Client: The target is ribosome-binding factor A from Chloroflexota: MSKIRQERTAEQIQFILSELFLREVSDPRLIGITVTQVLIDRELQHANIYVNALGDEEREEEVMAGLASATGFLRGQIAQRLDLRSAPVVRFHWDPRLRYAEEVNDLLDSLEIPPATDDAPPADVVDAAGE

The starting antibody Fv, numbered sequentially along each chain, is: VH: QVQLQQSDAELVKPGASVKISCKASGYDFTNNLMHWVKQKPEQGLEWIGYIMFSNGNTKYNEKFKGKATLTADKSSSTAYMQLNSLTSEDSAVYFCKMEGPDYWGQGTTLTVSS VL: DIVMTQSQKFMSTSLGNRVSVTCKASQNIISSLAWFQQKPGQSPKTLIYSAKYRESGVPDRFTGSGSGTDFTLTINNVQSEDLAEYFCQQDWSLPYTFGGGTKLEIK

Predicted complex (target, then binder):
């Protein structure tokens, strides 16, 4: 499995989950969460998904409980939208260092590096609210 | 309430095969993984493998390839594990465990005795 | 295979005490670790997933901590119903593997 395919798949998963949390998921424990990173292994067997509730770090336990409850649904949506032969096992992690805008600004101020884009563009996203 | 109901205990002779079932209820398991775990007295737990209900895809612990075969019938929400060429080393309690959300079956005791 | 080591096979304590069960992974598993409780004659019950989050219905006196290779399950205010064997499991990479278990007893 190529590193490029791993990175592309991870970016696609991050985009899919961000859209689902914004538009599809009604669980109040999952409102306002951000997917900060997705890591997938070489065999596409495990997707490790990092999340935070920007501006509300005290929501960690409620968010993680909501994600645990929704794992099967989210795996199904990932598999369907990626047309993967086998859906990866999803694991959710809390990202305690997510102050992304703050961390990026601090890094940019200290290192003079070009700004990074960390949000997934929705340019080719079809609304999947199967309402 | 989610429940995993496993088939009854089995007493079998060496060389035989057995098929243990795990029926899931109270949830839509289409996209869930069903894991199988072996527990021998005083030797702890070993992961055997998993099966995904939606497509029948399996992964096995290499130690159990050729020993265990996992199948599932999604219309009945039932997973199966067949154990072949039984020896006394296969005597154990076998659990099914659903992932996402996490539930355990009650266990099926297998006794292989000559 | 990732080896999970629970160096304490037996632990004894008194009601109301705090105990810590340890688990060490042979390589970095980030936080991909679960803790299980198994009472005599029963199936395991998931207590902690992803190293530190309690499963639904688990009392808050159970806490998980650690990342990387060193993990701890802490039981505060031990109750009589906490007499059980405790196992860790990694789910970072196949094959998934369990620790050898730690039996908790009350004096």
């Amino acid at each position: 499995m190529s590193k490029i395919r791993q990175e592309r798949t991870a970016e696609q998963i991050q985009f899919i989950l961000s859209e689902l949390f914004l538009r599809e998921v009604s669980d109040p424990r999952l409102i306002g969460i951000t997917v900060t990173q997705v890591l997938i292994d070489r065999e596409l067997q495990h997707a490790n998904i990092y999340v935070n509730a920007l501006g509300d770090e005290e929501r960690e336990e409620e968010v993680m409980a909501g994600l645990a409850s929704a794992t099967g649904f989210l795996r199904g949506q990932i598999a369907q939208r990626l047309d993967l032969r086998s859906a990866p096992v999803v694991r959710f992690h809390w990202d305690p260092r997510l102050r992304y805008a703050e961390e990026v600004n601090d890094l940019l101020d200290s290192l003079e590096i070009p700004p990074a884009t960390d949000d997934a563009p929705p340019a080719d996203v079809v609304d999947a609210a199967g309402e | 309430q989610v429940q995993l109901q496993q088939s009854d205990a089995e007493l079998v002779k060496p060389g035989a095969s057995v098929k243990i079932s795990c029926k899931a209820s109270g949830y839509d398991f289409t996209n869930n993984l069903m894991h199988w775990v072996k527990q021998k007295p005083e030797q702890g737990l070993e992961w055997i493998g998993y099966i995904m209900f939606s497509n029948g895809n399996t992964k096995y612990n290499e130690k159990f390839k050729g020993k265990a075969t996992l199948t599932a019938d999604k219309s009945s929400s039932t997973a199966y594990m067949q154990l072949n060429s039984l020896t006394s080393e296969d005597s154990a309690v076998y659990f099914c465990k659903m992932e996402g959300p996490d539930y355990w079956g009650q266990g099926t005791t297998l006794t292989v005795s000559s | 295979d990732i080896v999970m080591t629970q160096s304490q096979k037996f632990m004894s304590t008194s009601l109301g005490n705090r105990v810590s069960v340890t688990c060490k992974a042979s390589q970095n598993i980030i936080s991909s670790l679960a803790w299980f409780q198994q009472k005599p004659g029963q199936s395991p019950k998931t207590l902690i997933y992803s190293a530190k989050y309690r499963e639904s219905g688990v009392p808050d006196r159970f806490t998980g901590s650690g990342s990387g290779t060193d993990f701890t399950l802490t039981i505060n205010n031990v109750q009589s119903e906490d007499l059980a064997e405790y196992f860790c499991q990694q789910d970072w990479s196949l094959p998934y593997t369990f620790g050898g278990g730690t039996k908790l007893e009350i004096k």

Where do they meet?

Consultant: The site spans a helical stretch of the target from E60 to G76, strands carrying H46, N48 and V89 to W94, and loop residues Q45, R85 and S86. All structures and binding effects here come from computation, not measurement.

Client: What does Y to N at light position 49 do?

Consultant: Predicted binding is sharply reduced. This framework tyrosine hydrogen-bonds to the backbone of target M64 and A65 and rests against M64 and A68. Asparagine probably lacks the reach and surface for this, and no reliable pose emerges.

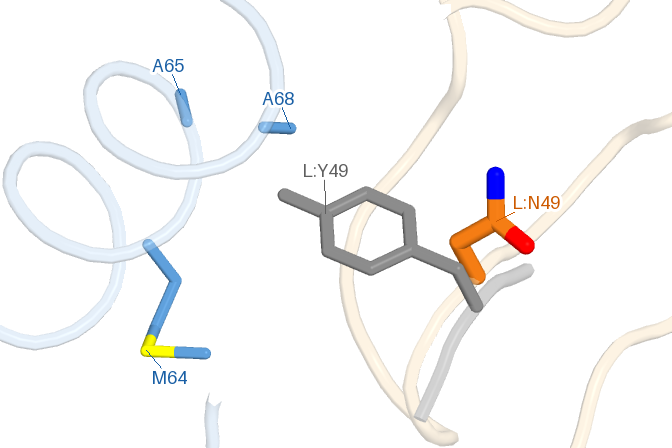
Light Y to N at position 49 beside target M64, A65 and A68, with the old side chain gray, the new orange and target residues blue. Here and below, any dashes link polar atoms that lie close in one sampled model; the text goes by what most predictions agree on, which may be fewer bonds.

Client: And Y to K at light position 53?

Consultant: It is predicted to be highly deleterious. Y53 hydrogen-bonds to target E60 and lies against E60 and M64. Lysine could in principle pair with E60, but the mutant finds no convincing pose, suggesting that charge cannot replace the ring.

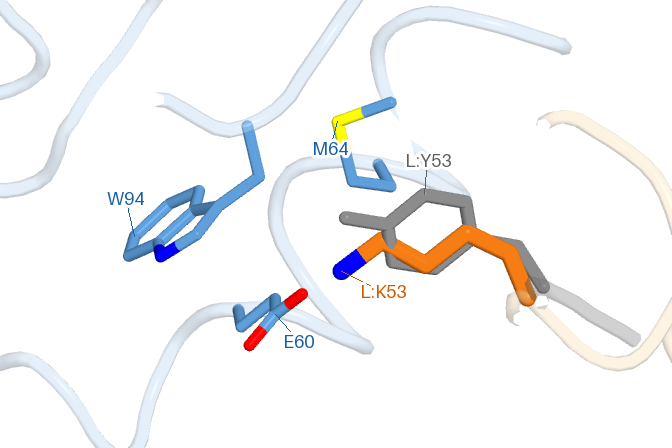
Light Y to K at position 53, overlaid near target E60, M64 and W94.

Client: What about N to Q at heavy position 57 with S to L at light position 32?

Consultant: The pair is predicted to be very damaging. Heavy N57 hydrogen-bonds to target S86, while light S32 only grazes target H93. The longer amide or the bulky leucine might fit poorly, but without a dependable pose neither can be singled out.

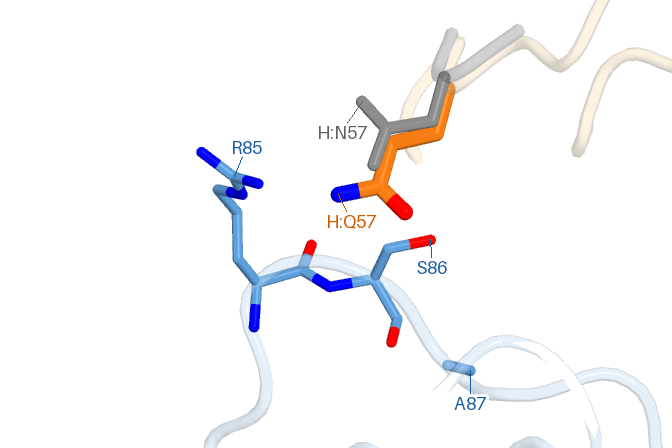
Heavy N to Q at position 57, overlaid near target R85, S86 and A87.

Client: L to M at heavy position 33?

Consultant: Predicted binding is reduced. Leucine sits against target R75, and its compact, branched shape may fit better than flexible methionine, which leaves the pose uncertain.

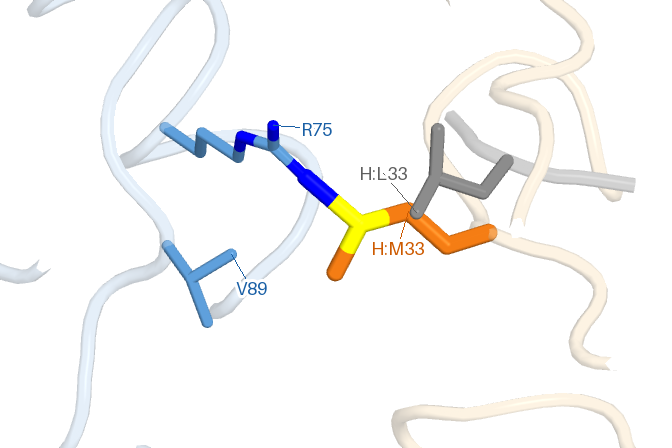
Heavy L to M at position 33, near target R75 and V89.

Client: Y to R at heavy position 27, with M to E at heavy position 52?

Consultant: Predicted binding is improved, and this mutant becomes the working design. Position 27 skims target S69 either way. M52 only brushes target R75 and A87, whereas E52 forms a salt bridge with R75. Heavy Y50 and K59 also gain hydrogen bonds to target Q45, and heavy L33 leaves R75 for V89. The new charge pair is a plausible cause, though neither mutation is seen alone.

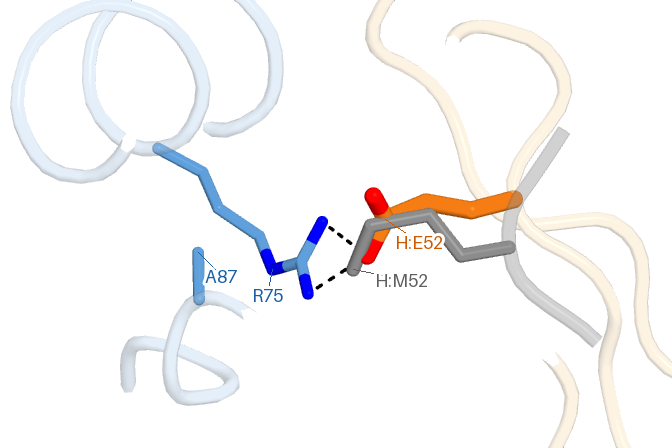
Heavy M to E at position 52, near target R75 and A87.

Client: L to Q at heavy position 33, plus Y to F at light position 53?

Consultant: Together they are predicted to be strongly deleterious, and no trustworthy pose remains. Glutamine puts a polar group where leucine meets hydrophobic target V89, and phenylalanine lacks the hydroxyl that bonds to target E60. Either could be responsible.

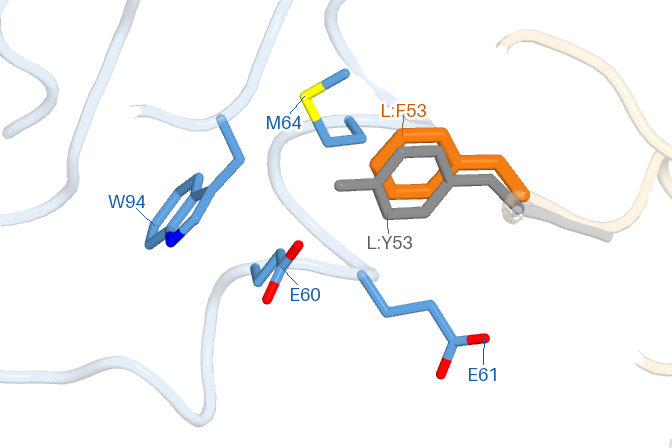
Light Y to F at position 53, overlaid near target E60, E61, M64 and W94.

Client: E to Q at light position 55?

Consultant: This is predicted to be advantageous and joins the working design. Neither residue makes a lasting target contact, though light Y53 now also touches target E61. Removing a negative charge may help a loop that faces acidic E60 and E61, but direct contacts do not explain the gain.

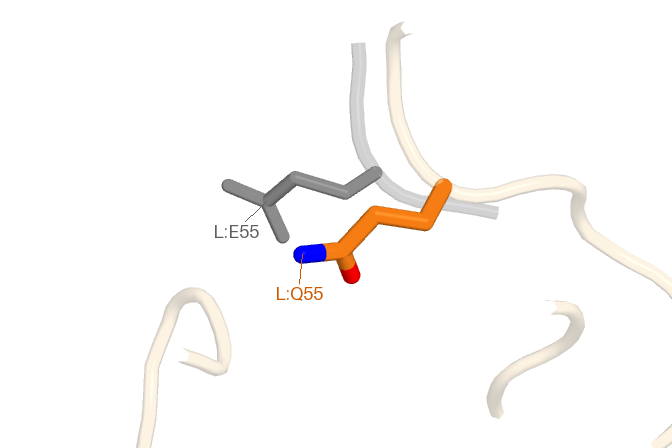
Light E to Q at position 55, with no target residue near enough to draw.

Client: The same swap, E to Q, at heavy position 99?

Consultant: Here predicted binding is reduced. E99 forms a salt bridge with target R91, while neutral glutamine merely grazes target V89. Light D91 loses its own salt bridge to that arginine, and new contacts from light W92 apparently do not compensate.

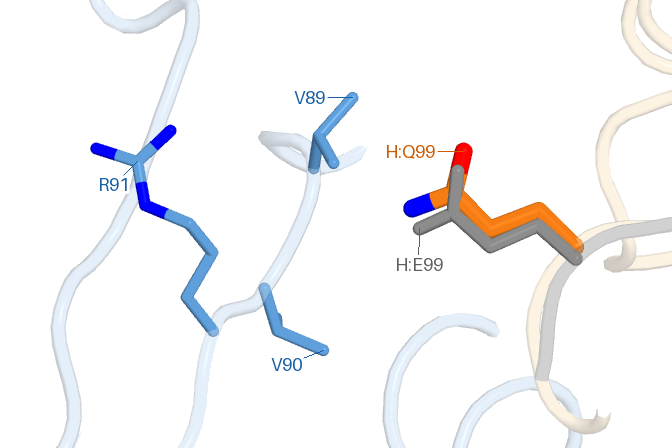
Heavy E to Q at position 99, near target V89, V90 and R91.

Client: L to I at heavy position 33, with E to V at heavy position 52?

Consultant: Predicted binding is greatly reduced. The pose shifts, and isoleucine meets target R75 where leucine met V89. Valine gives up glutamate's salt bridge to R75 and hydrogen bond to target S86, scarcely reaching A87. That loss probably matters, although the two effects cannot be separated.

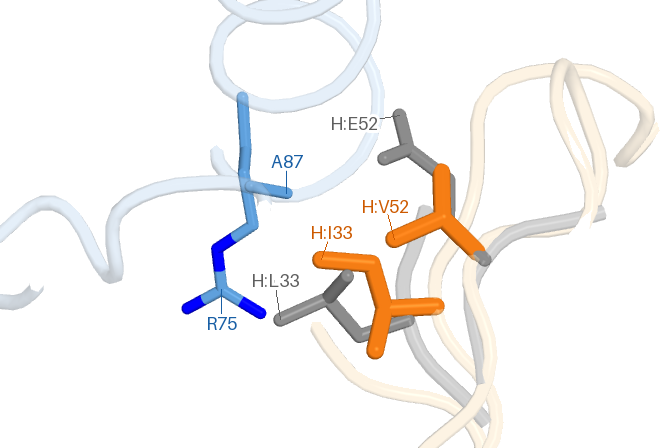
Heavy E to V at position 52 and L to I at position 33, near target R75 and A87, with the old binder overlaid on the new pose.

Client: Y to L at light position 49?

Consultant: It is predicted to be damaging. Leucine keeps none of tyrosine's steady contacts with target M64, A65 and A68. Given the asparagine result, this spot seems to need both a long ring and its hydroxyl.

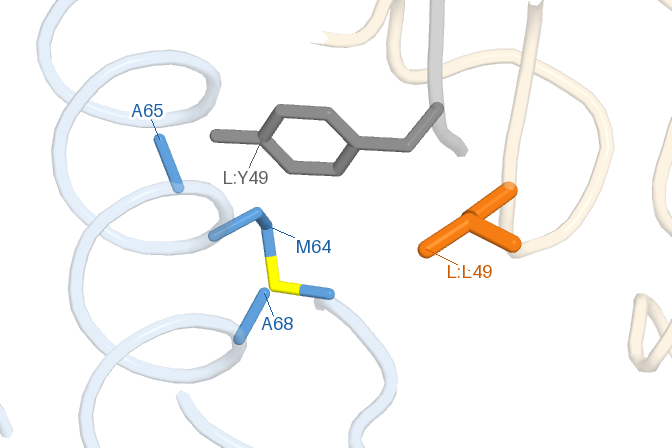
Light Y to L at position 49, near target M64, A65 and A68.

Client: G to V at heavy position 100, with D to E at light position 91?

Consultant: The combination is predicted to be deleterious. Valine rests against target T71, which glycine hardly touches. Light E91 keeps the backbone hydrogen bond to target R91 but loses aspartate's salt bridge and packing. The longer acid may be misaligned, or valine may crowd the loop.

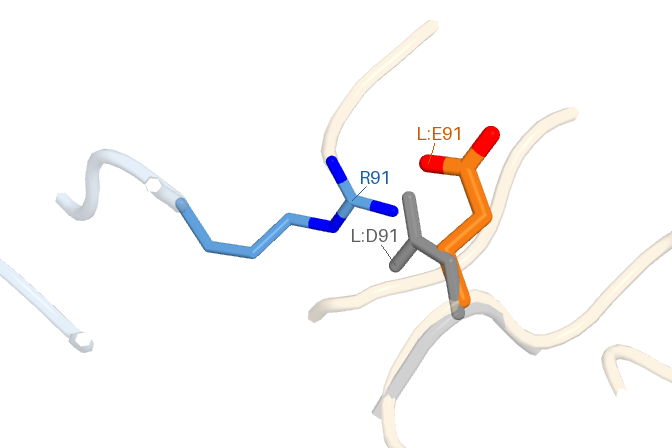
Light D to E at position 91, beside target R91.

Client: I to F at light position 30?

Consultant: Predicted binding is reduced. Isoleucine brushes target Y50, and phenylalanine only brushes target P122. Elsewhere, heavy N31 loses a backbone hydrogen bond to target R75, and light Y49 and Y53 lose some packing, so the larger ring may unsettle the fit.

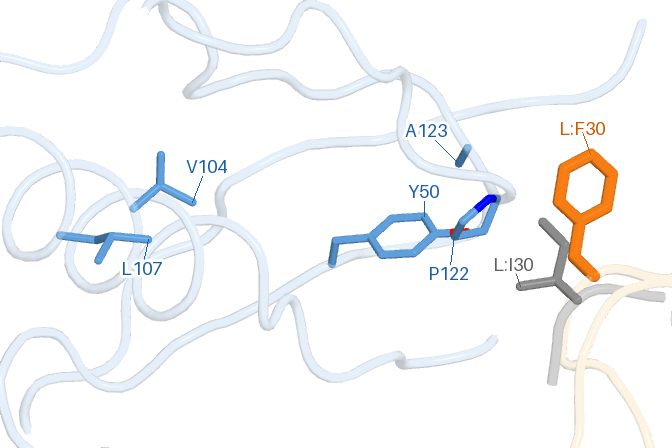
Light I to F at position 30, near target Y50, V104, L107, P122 and A123.

Client: Y to I at light position 53, with S to W at light position 93?

Consultant: This mutant is predicted to be severely damaging and has no credible pose. Isoleucine cannot supply tyrosine's hydrogen bond to target E60, and tryptophan adds bulk where serine just reaches target H46. Both may contribute.

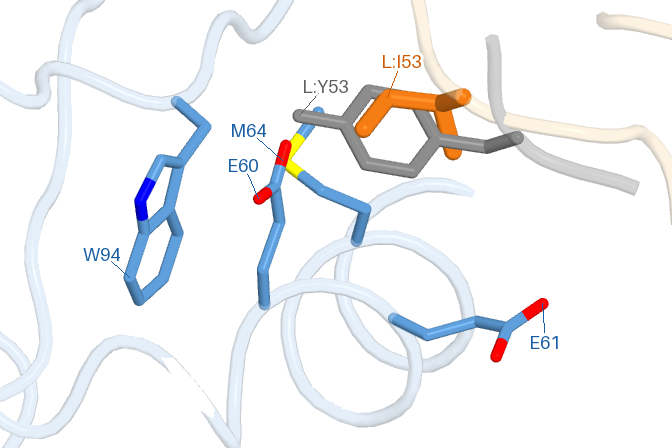
Light Y to I at position 53, near target E60, E61, M64 and W94.

Client: E to F at heavy position 99?

Consultant: Predicted binding is reduced substantially. Phenylalanine lies against target R91 in place of the salt bridge, and the pose moves. As with glutamine, the missing negative charge looks important.

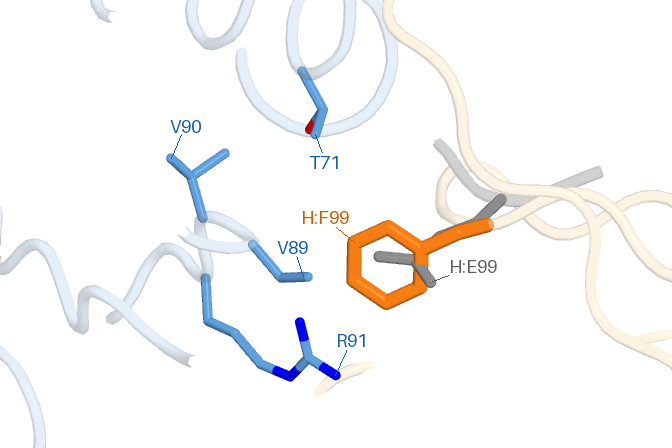
Heavy E to F at position 99, near target T71, V89, V90 and R91.

Client: Y to S at light position 96?

Consultant: It is predicted to be markedly deleterious. Y96 hydrogen-bonds to target H46 and R91 and packs against H46. Serine's hydroxyl is probably too close to the backbone to reach them, and the pose becomes unreliable.

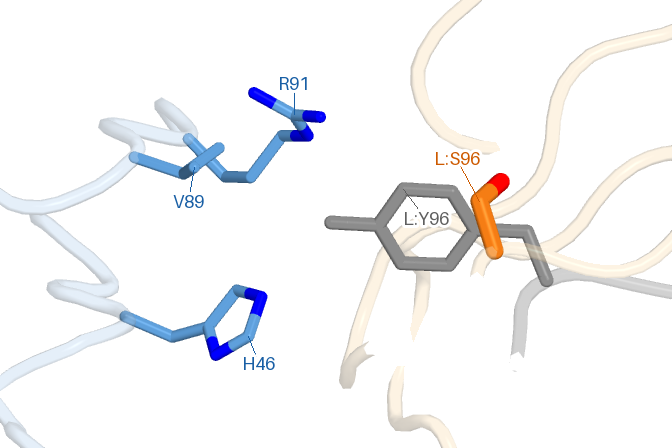
Light Y to S at position 96, near target H46, V89 and R91.

Client: S to N at light position 32?

Consultant: This is predicted to be beneficial and is carried forward. Where serine grazes target H93, asparagine hydrogen-bonds to target N48 and H93 and packs against R91. Its amide, both donor and acceptor, seems well suited to this polar patch. Light S31 also gains a bond to H93.

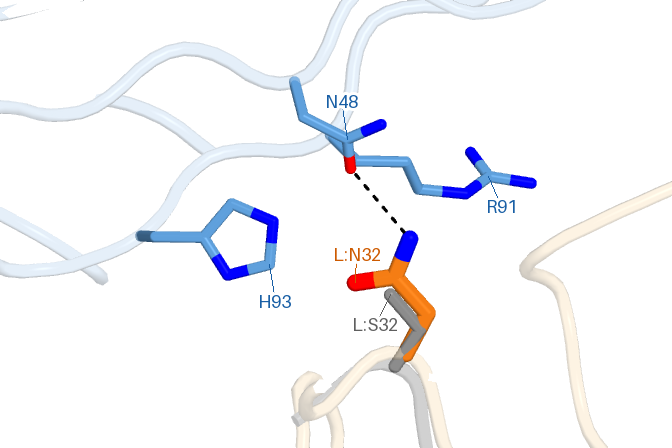
Light S to N at position 32, near target N48, R91 and H93.

Client: Which design comes out best?

Consultant: That mutant, which carries heavy R27 and E52 with light N32 and Q55. Its modelled interface is confident, and predicted binding is greatly improved over the start: VH: QVQLQQSDAELVKPGASVKISCKASGRDFTNNLMHWVKQKPEQGLEWIGYIEFSNGNTKYNEKFKGKATLTADKSSSTAYMQLNSLTSEDSAVYFCKMEGPDYWGQGTTLTVSS VL: DIVMTQSQKFMSTSLGNRVSVTCKASQNIISNLAWFQQKPGQSPKTLIYSAKYRQSGVPDRFTGSGSGTDFTLTINNVQSEDLAEYFCQQDWSLPYTFGGGTKLEIK

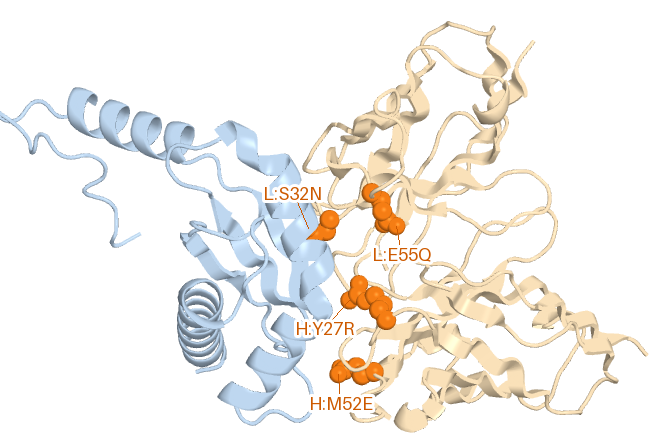
The final complex, with the target pale blue, the binder pale orange and side chains that differ from the start as orange spheres.

Client: So what does this target want?

Consultant: The predictions favor acids facing its arginines: heavy E99 and light D91 at R91, and probably heavy E52 at R75. They favor tyrosines that both pack and hydrogen-bond: light Y49 at target M64 to A68, light Y53 at E60, and light Y96 at H46 and R91. Asparagine suits light position 32, facing target N48 and H93, while neutral glutamine is preferred at light 55 and leucine at heavy 33. They argue against replacing those tyrosines, removing the charge at heavy 99, or adding bulk at light 30.